How does an antibody grip a patch built mostly from helices, where acidic side chains crowd beside amides, a few greasy residues sit between them, and an arginine lies close to the acids? That is the problem posed by this site on the HRDC domain-containing protein from Flavobacteriaceae. A binder needs polar and positive groups for the rim, something flat or oily for the greasy spots, and no stray negative charge facing the acids.

Target, possibly one domain of the full protein: LQQPGSFMMTEDHIYEVGGSDSIVSAGRSGGTDENLVKILKELRKNVAKKRGLAPYLVFQDPSLEDMALKYPVTIEELGNIHGVGEGKAKKYGQEFIDTISRYVEENDITR

Starting antibody, VH then VL: VH: QVQLQESGPGLVKPSETLSLTCTVSGGSFSNSVDSWIRQPPGKGLEWIGYINYKGSTNYNPSLKSRVTISVDTSKKQFSLKLSSVTAADTAVYYCARLVFSIGGLTLAIWGQGTMVTVSS VL: QSALTQPASVSGSPGQSITISCTGTSSYFGGGYTISWYQQHPGKAPKFMIYDASNRASGVSNRFSGSKSGNTASLTISGLQAEDEADYYCSSLRIKRDSAFGGGTKLTVL

The two are predicted to dock like this:
């Protein structure tokens, strides 16, 4: 139910928040997929550390949230995400689209 | 902390159905992917299949005709049925939860395993 | 025959470093597949050690390290200790496609 940052990533996950085994599909219910946001924030931290950058210089939080709404799986799609242009998508994006693609396939997300 | 525990009969007769349950405690089934794995005595690990919280499954092709995996999120359980068993199905059976990380899915959380012997 | 090939056994003396390889086809090492390593002592469940080829799981000693190059993943154990004697498995996972474990490697500490 919970998450890092303002929530722990429980497997129980949000706020609303839930706690019931009757689970709302966050990805298709019109909301940002909070599980994916947490994964992308951890990925951003690792990418930023490898490159010696502050995390927001890789992608800002609104961009990660838009990724977790729109589920880009190609560099081109990533370039259309809020706050992400073609340059940032090419520069930082490959690990992000690989992670999102695995997530989409494995969680049966409809894009 | 999430924990997984296998339960079910340790002895099954040939031609019958092996039936196991995995109970998940300390976590939820939201966006979960859970798996069954087996290990015959002295042998390596073998995937049986996966199930996500929506009930979508994928099975090892070599077992697919005999395998059913189900989930009951209200009971926090998922289960395995393997039909028409033979001595070759004797193994330790593990349930495991797949954790999605920045590098993809891994079998990060394992149950203790339960030995199932197929013998007449 | 496992889709991921590991040596059947390796050995080393206390204090040495050893490396266990895991080799597969490009499809098991391409995008969408997760390479992981597990340690299994006799009679115990596998213990999750390394994910995404090179990241240590929580609580795993920094003596364990992983890497990947081409279609080969490697697990290196430095400063070998008696308790490292176990079976080691690699895996490559994608739940909607083929997933595989390696055949396992028995590590003996001499």
């Amino acid at each position: 139910l919970q998450q890092p940052g303002s929530f722990m990533m429980t497997e129980d996950h949000i706020y609303e928040v839930g706690g019931s085994d009757s689970i709302v599909s966050a990805g298709r219910s019109g909301g940002t997929d909070e599980n994916l946001v947490k994964i992308l924030k951890e990925l951003r931290k690792n990418v930023a550390k490898k490159r010696g950058l502050a995390p927001y210089l890789v992608f800002q939080d609104p961009s990660l949230e838009d990724m977790a709404l729109k589920y880009p799986v190609t560099i081109e799609e990533l370039g259309n995400i809020h706050g992400v242009g073609e340059g940032k998508a090419k520069k930082y994006g490959q690990e992000f689209i690989d992670t999102i693609s695995r997530y989409v396939e494995e969680n049966d997300i409809t894009r | 902390q999430v924990q997984l525990q296998e339960s079910g009969p340790g002895l099954v007769k040939p031609s019958e159905t092996l039936s196991l349950t995995c109970t998940v405690s300390g976590g939820s089934f939201s966006n979960s992917v859970d798996s069954w794995i087996r290990q015959p005595p002295g042998k390596g690990l073998e995937w049986i299949g996966y199930i996500n919280y929506k009930g979508s499954t994928n099975y090892n092709p070599s077992l697919k005709s005999r395998v059913t995996i189900s989930v009951d999120t209200s009971k926090k359980q998922f289960s395995l049925k393997l039909s028409s068993v033979t001595a070759a199905d004797t193994a330790v059976y593990y349930c495991a939860r797949l954790v999605f990380s920045i590098g993809g899915l891994t079998l990060a959380i394992w149950g203790q395993g339960t030995m199932v012997t197929v013998s007449s | 025959q496992s889709a991921l090939t590991q040596p059947a056994s390796v050995s080393g003396s206390p204090g040495q470093s050893i490396t266990i390889s895991c080799t597969g086809t490009s499809s098991y090492f391409g995008g969408g597949y997760t390479i992981s390593w597990y340690q299994q002592h006799p009679g115990k469940a596998p213990k999750f050690m390394i994910y995404d080829a090179s990241n240590r799981a929580s609580g795993v000693s920094n003596r364990f390290s992983g890497s990947k190059s081409g279609n080969t993943a490697s697990l290196t154990i430095s400063g070998l200790q008696a308790e490292d004697e176990a079976d080691y498995y690699c895996s490559s996972l994608r739940i909607k496609r083929d997933s595989a474990f390696g055949g396992g490697t028995k590590l003996t500490v001499l």

What do the names mean? HC is the antibody's heavy chain and LC its light chain; any residue called the target's belongs to the HRDC protein. Numbers run sequentially along each chain. The site includes the target's N35, I39, E42, L43 and N46 on one stretch, and R102, Y103, E105, E106, N107, D108 and I109 on another. All structures and effects described here are computed, and none has been checked by experiment. The starting antibody is the first running best, and the model cannot place it on the target with any certainty.

What happens when HC changes from N to Y at position 31, in CDR-H1, and from S to N at position 56, in CDR-H2? Predicted affinity is unchanged, so the running best stays. The first substitution adds a large aromatic ring and the second a longer amide, but neither the old nor the new side chains have a reliably modelled position. The contacts therefore cannot say whether both are neutral or whether one offsets the other.

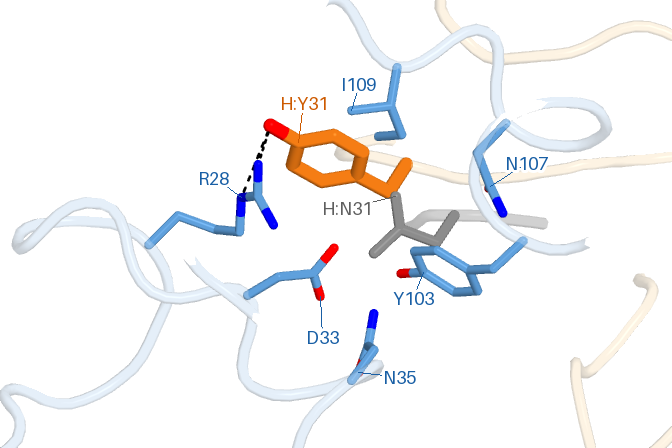
HC N to Y at position 31, with the old side chain in gray, the new one in orange and the target's R28, D33, N35, Y103, N107 and I109 in blue. Each close-up shows one of several predicted models, with close polar atoms joined by dashes; the text follows the consensus of the predictions, so the two can differ.

Could a positive charge in the light-chain framework help, with LC Y to K at position 51? Predicted binding is unchanged, and the mutant is not carried forward. K51 has no lasting contact with the target in the model. A charge that meets nothing would be expected to add little, which is consistent with the flat result.

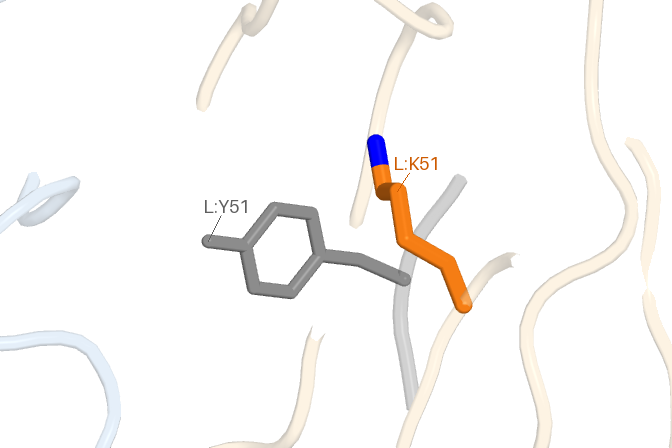
LC Y to K at position 51, with the old binder laid onto the new pose; no target residue is close enough to be drawn.

How does CDR-H3 respond to three HC substitutions at once: F to D at position 100, S to T at position 101 and G to N at position 103? The mutant is expected to be a weaker binder, and the running best is kept. F100 gives up an aromatic ring for a negative charge, which may suit an acid-rich site poorly. That is only an inference, since neither version is placed reliably and the three changes are not separated.

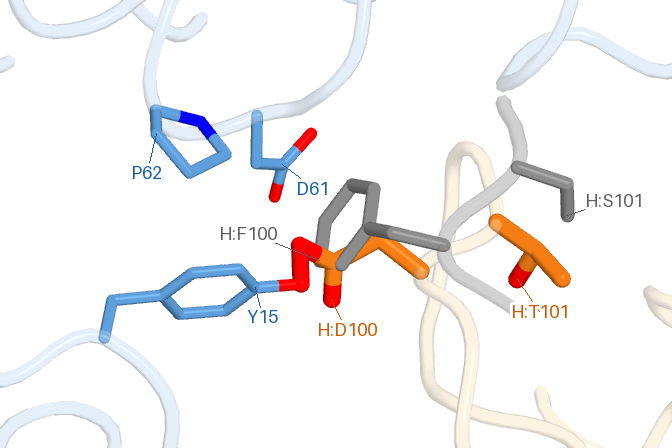
HC F to D at position 100 and S to T at position 101, with the old binder laid onto the new pose and the target's Y15, D61 and P62 drawn.

What if the acid sits one residue along, with HC S to D at position 101, while LC changes from L to A at position 93 in CDR-L3? This pair is expected to reduce affinity, so it is dropped. D101 may be repelled by the target's acids, while A93 is smaller and less greasy than the leucine it replaces. Without a dependable pose for either design, the loss cannot be assigned to one of them.

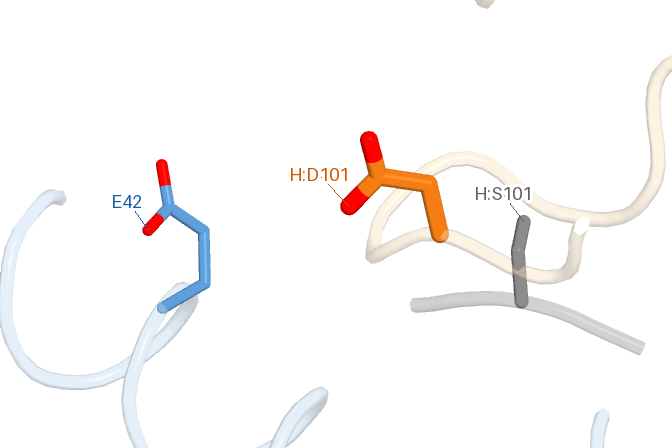
HC S to D at position 101, with the target's E42 drawn.

Does the start of CDR-H1 matter, when HC goes from G to M at position 27 and from S to T at position 28? Predicted affinity stays level, and the running best is unchanged. Methionine brings a long, oily side chain, and threonine only a little extra bulk. The model gives no trustworthy contacts at either position, before or after, so the result shows tolerance of the pair and little more.

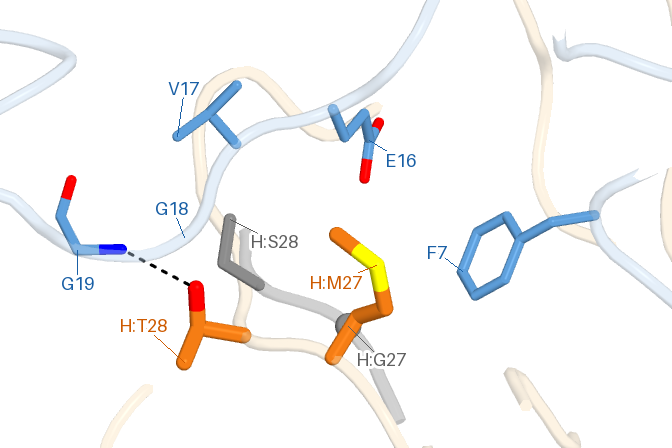
HC S to T at position 28 and G to M at position 27, with the old binder laid onto the new pose and the target's F7, E16, V17, G18 and G19 drawn.

And if CDR-H1 takes S to N at position 28 and S to G at position 30, while CDR-H3 takes S to D at position 101, all in HC? The modelled interaction gets weaker, and the mutant is set aside. D101 has now appeared in two weakened mutants, each time with different partners. That makes an added acid there a reasonable suspect, but the glycine could also contribute by loosening the loop, and no contact settles the matter.

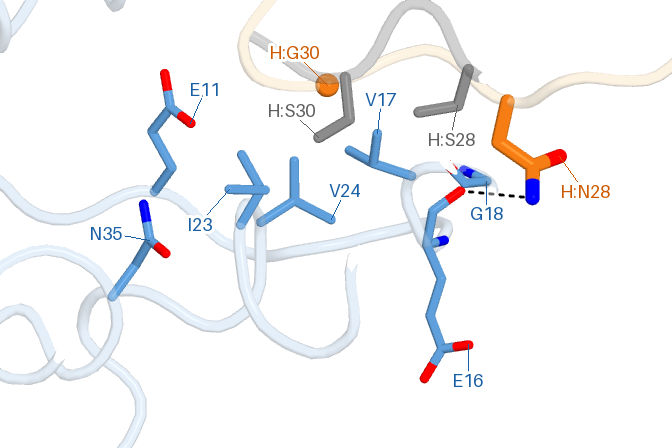
HC S to N at position 28 and S to G at position 30, with the target's E11, E16, V17, G18, I23, V24 and N35 drawn.

What does a single HC substitution, V to T at position 33 in CDR-H1, do? It is expected to enhance affinity, and it becomes the running best. Since nothing else changes, the predicted gain belongs to this substitution. Yet T33 makes no lasting contact with the target, so the contacts do not explain the gain. Threonine is close to valine in size but more polar, and an indirect effect on the loop is possible.

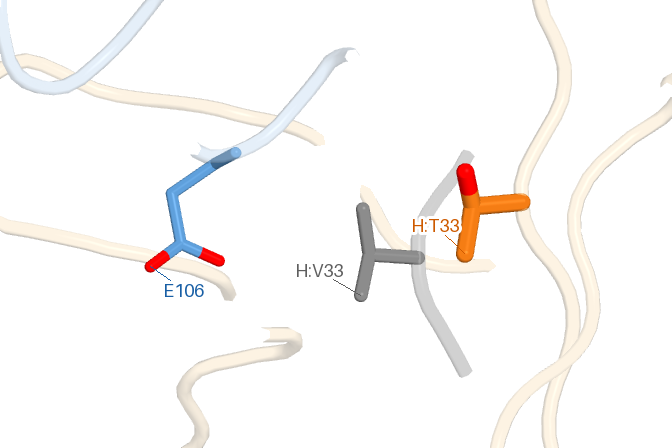
HC V to T at position 33, with the target's E106 drawn.

With T33 in place, how do HC F to I at position 100 and LC G to N at position 31, in CDR-L1, fare together? Predicted affinity falls sharply, and the running best holds. In that design, F100 lies against the target's Y103, E106 and N107, whereas LC G31 has no lasting contact. The mutant loses any dependable placement. Isoleucine is greasy but has no flat ring, so losing the aromatic surface is a likely part of the problem, although the LC change is not ruled out.

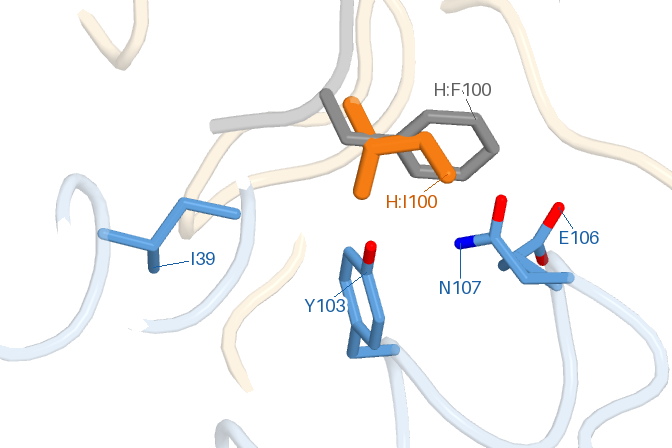
HC F to I at position 100, with the variant laid onto the earlier design's pose and the target's I39, Y103, E106 and N107 drawn.

What follows from HC N to K at position 31 together with S to L at position 101? The pair is expected to be a much stronger binder and is carried forward. N31 had touched the target's A26 and hydrogen-bonded to its backbone; K31 instead lies against D33 and I109. S101 only grazed I39, and L101 has no lasting contact of its own. The whole pose moves: Y53 now hydrogen-bonds to the backbones of N107 and D108, and K54 rests against D108, while I102 loses its contacts with the target's E42 and R102. Positive lysines near acids make chemical sense, but the two substitutions share the credit.

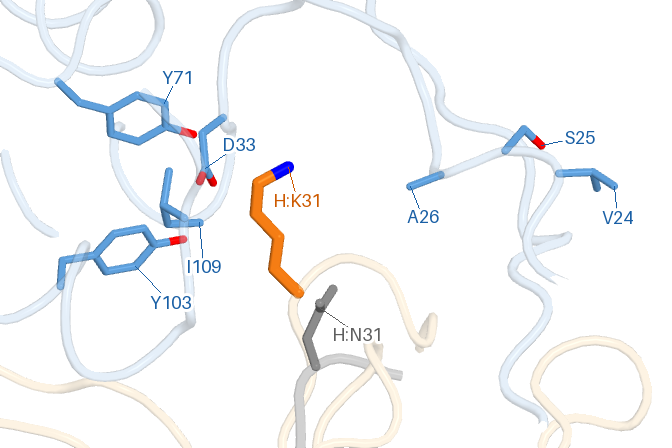
HC N to K at position 31, with the target's V24, S25, A26, D33, Y71, Y103 and I109 drawn.

Can HC then take F to D at position 29, S to D at position 30 and F to Y at position 100? Predicted binding is greatly reduced, and the running best remains. Before the change, F29 has no lasting contact, S30 grazes the target's N35, and F100 lies against I39, R102, Y103 and E106. Afterward none of the three is placed with confidence. Two new acids side by side may be unwelcome near this acidic surface, but the set does not show which substitution does the harm.

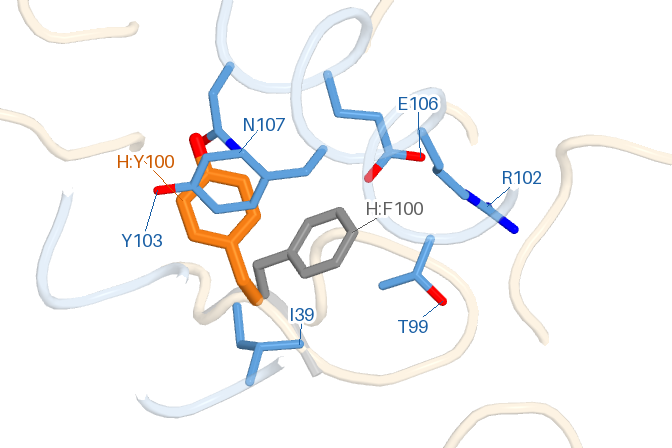
HC F to Y at position 100, with the variant laid onto the earlier design's pose and the target's I39, T99, R102, Y103, E106 and N107 drawn.

What if F to D at position 29 and F to Y at position 100 are instead joined by I to N at position 102, all in HC? Now predicted affinity rises, and this mutant becomes the running best. Y100 stays against the target's I39, Y103 and E106 and adds hydrogen bonds to E106 and N107. I102 had rested on L43; N102 hydrogen-bonds to N46 through its side chain and to E42 through its backbone. D29 still meets nothing lasting. As the pose shifts, N52, K54 and S56 gain hydrogen bonds around E106, N107 and D108, while K31 leaves D33 and I109. Polar groups at positions 100 and 102 seem to suit their polar neighbors, though the three changes are not separated.

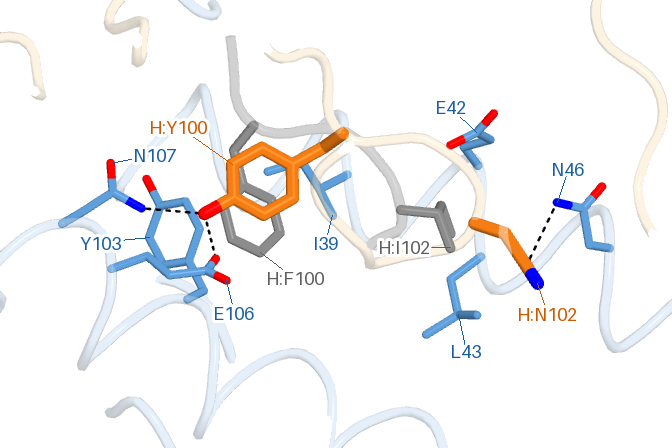
HC F to Y at position 100 and I to N at position 102, with the target's I39, E42, L43, N46, Y103, E106 and N107 drawn.

Is there room for a charge in HC with G to E at position 104? Predicted affinity is unchanged, so the running best stays. G104 only grazed the target's R102, while E104 forms a salt bridge with it, and N102 also settles against N46. Opposite charges attract, yet the new bridge brings no predicted gain. Perhaps the nearby acids offset its benefit.

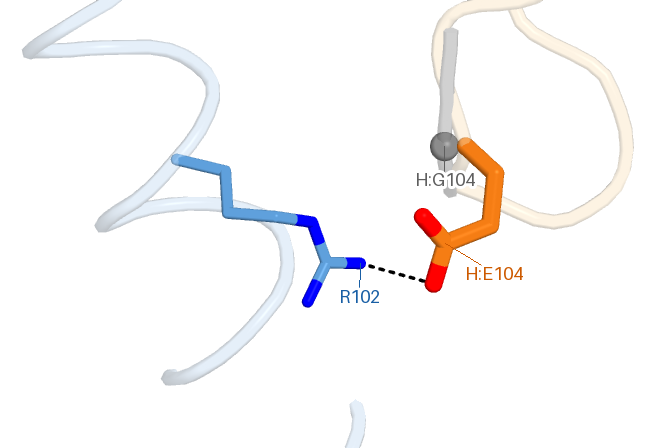
HC G to E at position 104, with the target's R102 drawn.

How much depends on HC L to T at position 101, made alone? A great deal: the mutant is expected to be a far weaker binder and is rejected. L101 had only a slight contact with the target's E42, but T101 appears in a different pose, against M8. The lost contact is too small to explain the drop. Leucine's larger, greasier side chain may instead help the loop keep its shape.

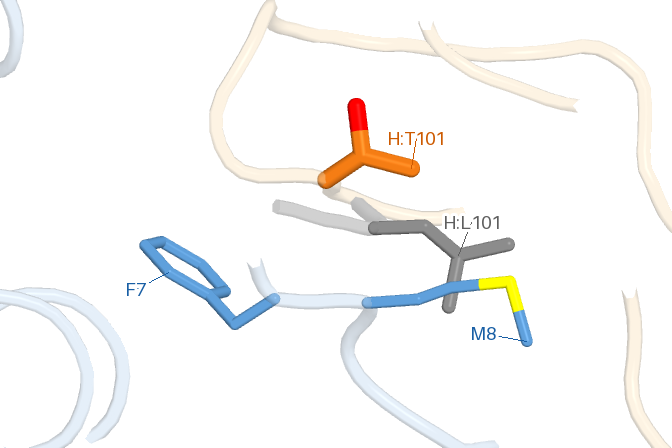
HC L to T at position 101, with the old binder laid onto the new pose and the target's F7 and M8 drawn.

Does CDR-H1 gain from HC D to T at position 29 and K to H at position 31? Predicted binding is no different, and the running best is retained. Position 29 has no lasting contact with either residue. K31 merely grazed the target's N35, while H31 lies against it and forms a hydrogen bond, and LC R94 reaches R102. The added contacts do not translate into a predicted gain, perhaps because the lysine's charge is lost in exchange.

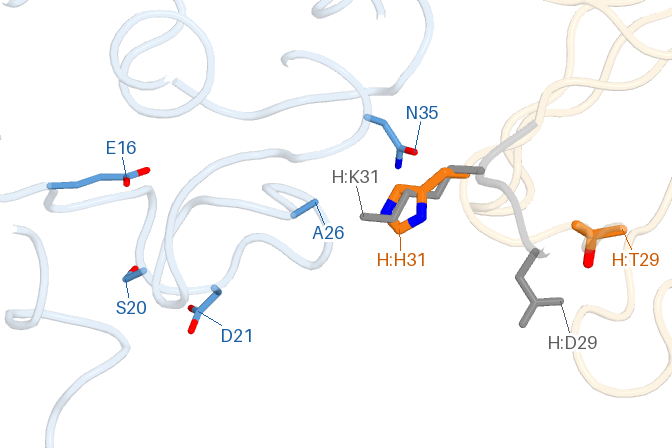
HC K to H at position 31 and D to T at position 29, with the target's E16, S20, D21, A26 and N35 drawn.

What do three more HC substitutions do: S to T at position 56, L to Y at position 101 and L to P at position 105? The modelled interaction becomes much weaker, and the mutant is discarded. S56 had hydrogen-bonded to the target's D108, L101 had grazed E42, and L105 had rested on E106; none of the replacements is reliably placed. Proline's rigid ring could disturb the CDR-H3 loop, but the blame cannot be divided among the three.

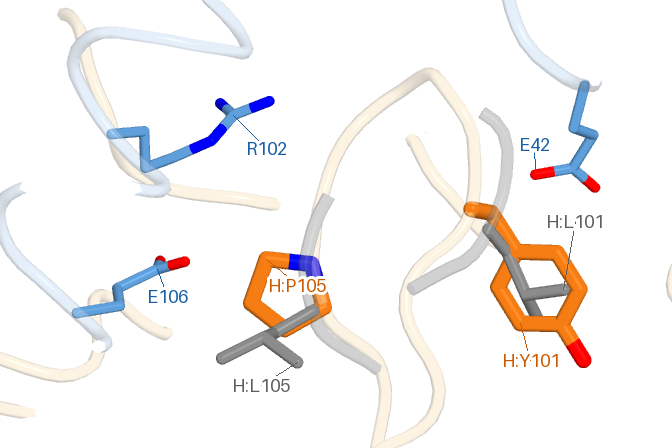
HC L to Y at position 101 and L to P at position 105, with the variant laid onto the earlier design's pose and the target's E42, R102 and E106 drawn.

Can HC do without two tyrosines, through Y to L at position 53 and Y to K at position 100? The pair is expected to reduce affinity severely, and the running best stands. Y53 had lain against the target's N107, and Y100 had combined contact with I39, Y103 and E106 with hydrogen bonds to E106 and N107. Lysine offers a positive charge near E106 but no ring, and leucine has neither ring nor hydroxyl. Losing both aromatic groups probably matters, though their shares are unknown.

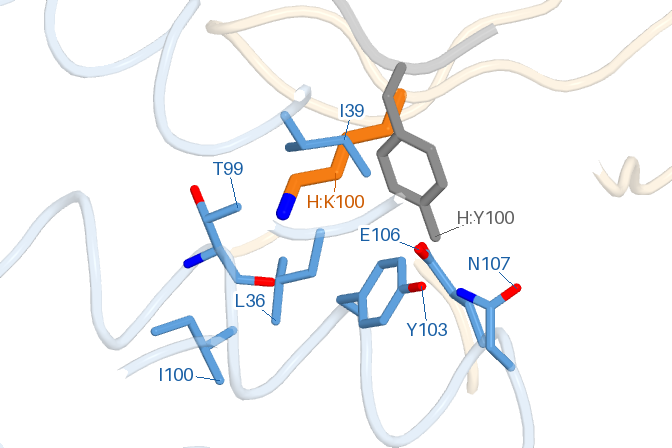
HC Y to K at position 100, with the variant laid onto the earlier design's pose and the target's L36, I39, T99, I100, Y103, E106 and N107 drawn.

Which design is best overall? It is the mutant that brought in D29, Y100 and N102, built on T33, K31 and L101. It is expected to be a far stronger binder than the starting antibody, and the model places it with confidence.

Final antibody, VH then VL: VH: QVQLQESGPGLVKPSETLSLTCTVSGGSDSKSTDSWIRQPPGKGLEWIGYINYKGSTNYNPSLKSRVTISVDTSKKQFSLKLSSVTAADTAVYYCARLVYLNGGLTLAIWGQGTMVTVSS VL: QSALTQPASVSGSPGQSITISCTGTSSYFGGGYTISWYQQHPGKAPKFMIYDASNRASGVSNRFSGSKSGNTASLTISGLQAEDEADYYCSSLRIKRDSAFGGGTKLTVL

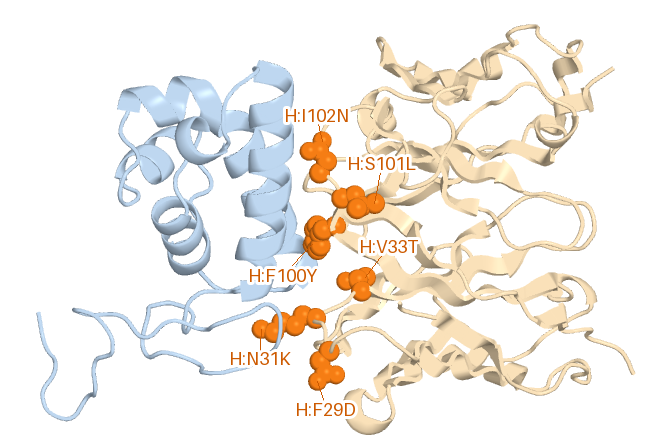
The whole final complex, with the target in pale blue, the binder in pale orange and the side chains that differ from the start as orange spheres.

So what does this target want from a binder? The predictions favor an aromatic residue at HC position 100, above all a tyrosine, which can cover I39 and Y103 while hydrogen-bonding to E106 and N107. Aspartate, isoleucine and lysine there all came in weakened mutants, always with other changes. At position 102, asparagine suits E42 and N46, although its gain was shared. At position 101, leucine is clearly favored over threonine, the one comparison made alone; aspartate and tyrosine appeared only in weakened groups.

What should the neighboring positions supply? In CDR-H2, small or positive polar side chains serve the rim: N52 and S56 hydrogen-bond to D108, N52 and K54 reach the backbone of E106 and N107, and K54 also reaches that of D108. Y53 covers N107. In CDR-H3, G103 uses its backbone to hydrogen-bond to R102, and L105 rests on E106. In LC, R94 and R97 form salt bridges with E105, K96 forms one with D108, and I95 lies against E106. None of these LC residues was varied, so their value is inferred from contacts alone.

And what is best avoided? The predictions advise against trading the ring at position 100 for a charge or a plain greasy chain, and they urge caution with new acids in CDR-H1 or CDR-H3. That caution has limits, since D29 sits in the best design and E104 was neutral. Nor does a new contact guarantee a gain: E104 and H31 each added one without a predicted benefit, while T33 helped without touching the target.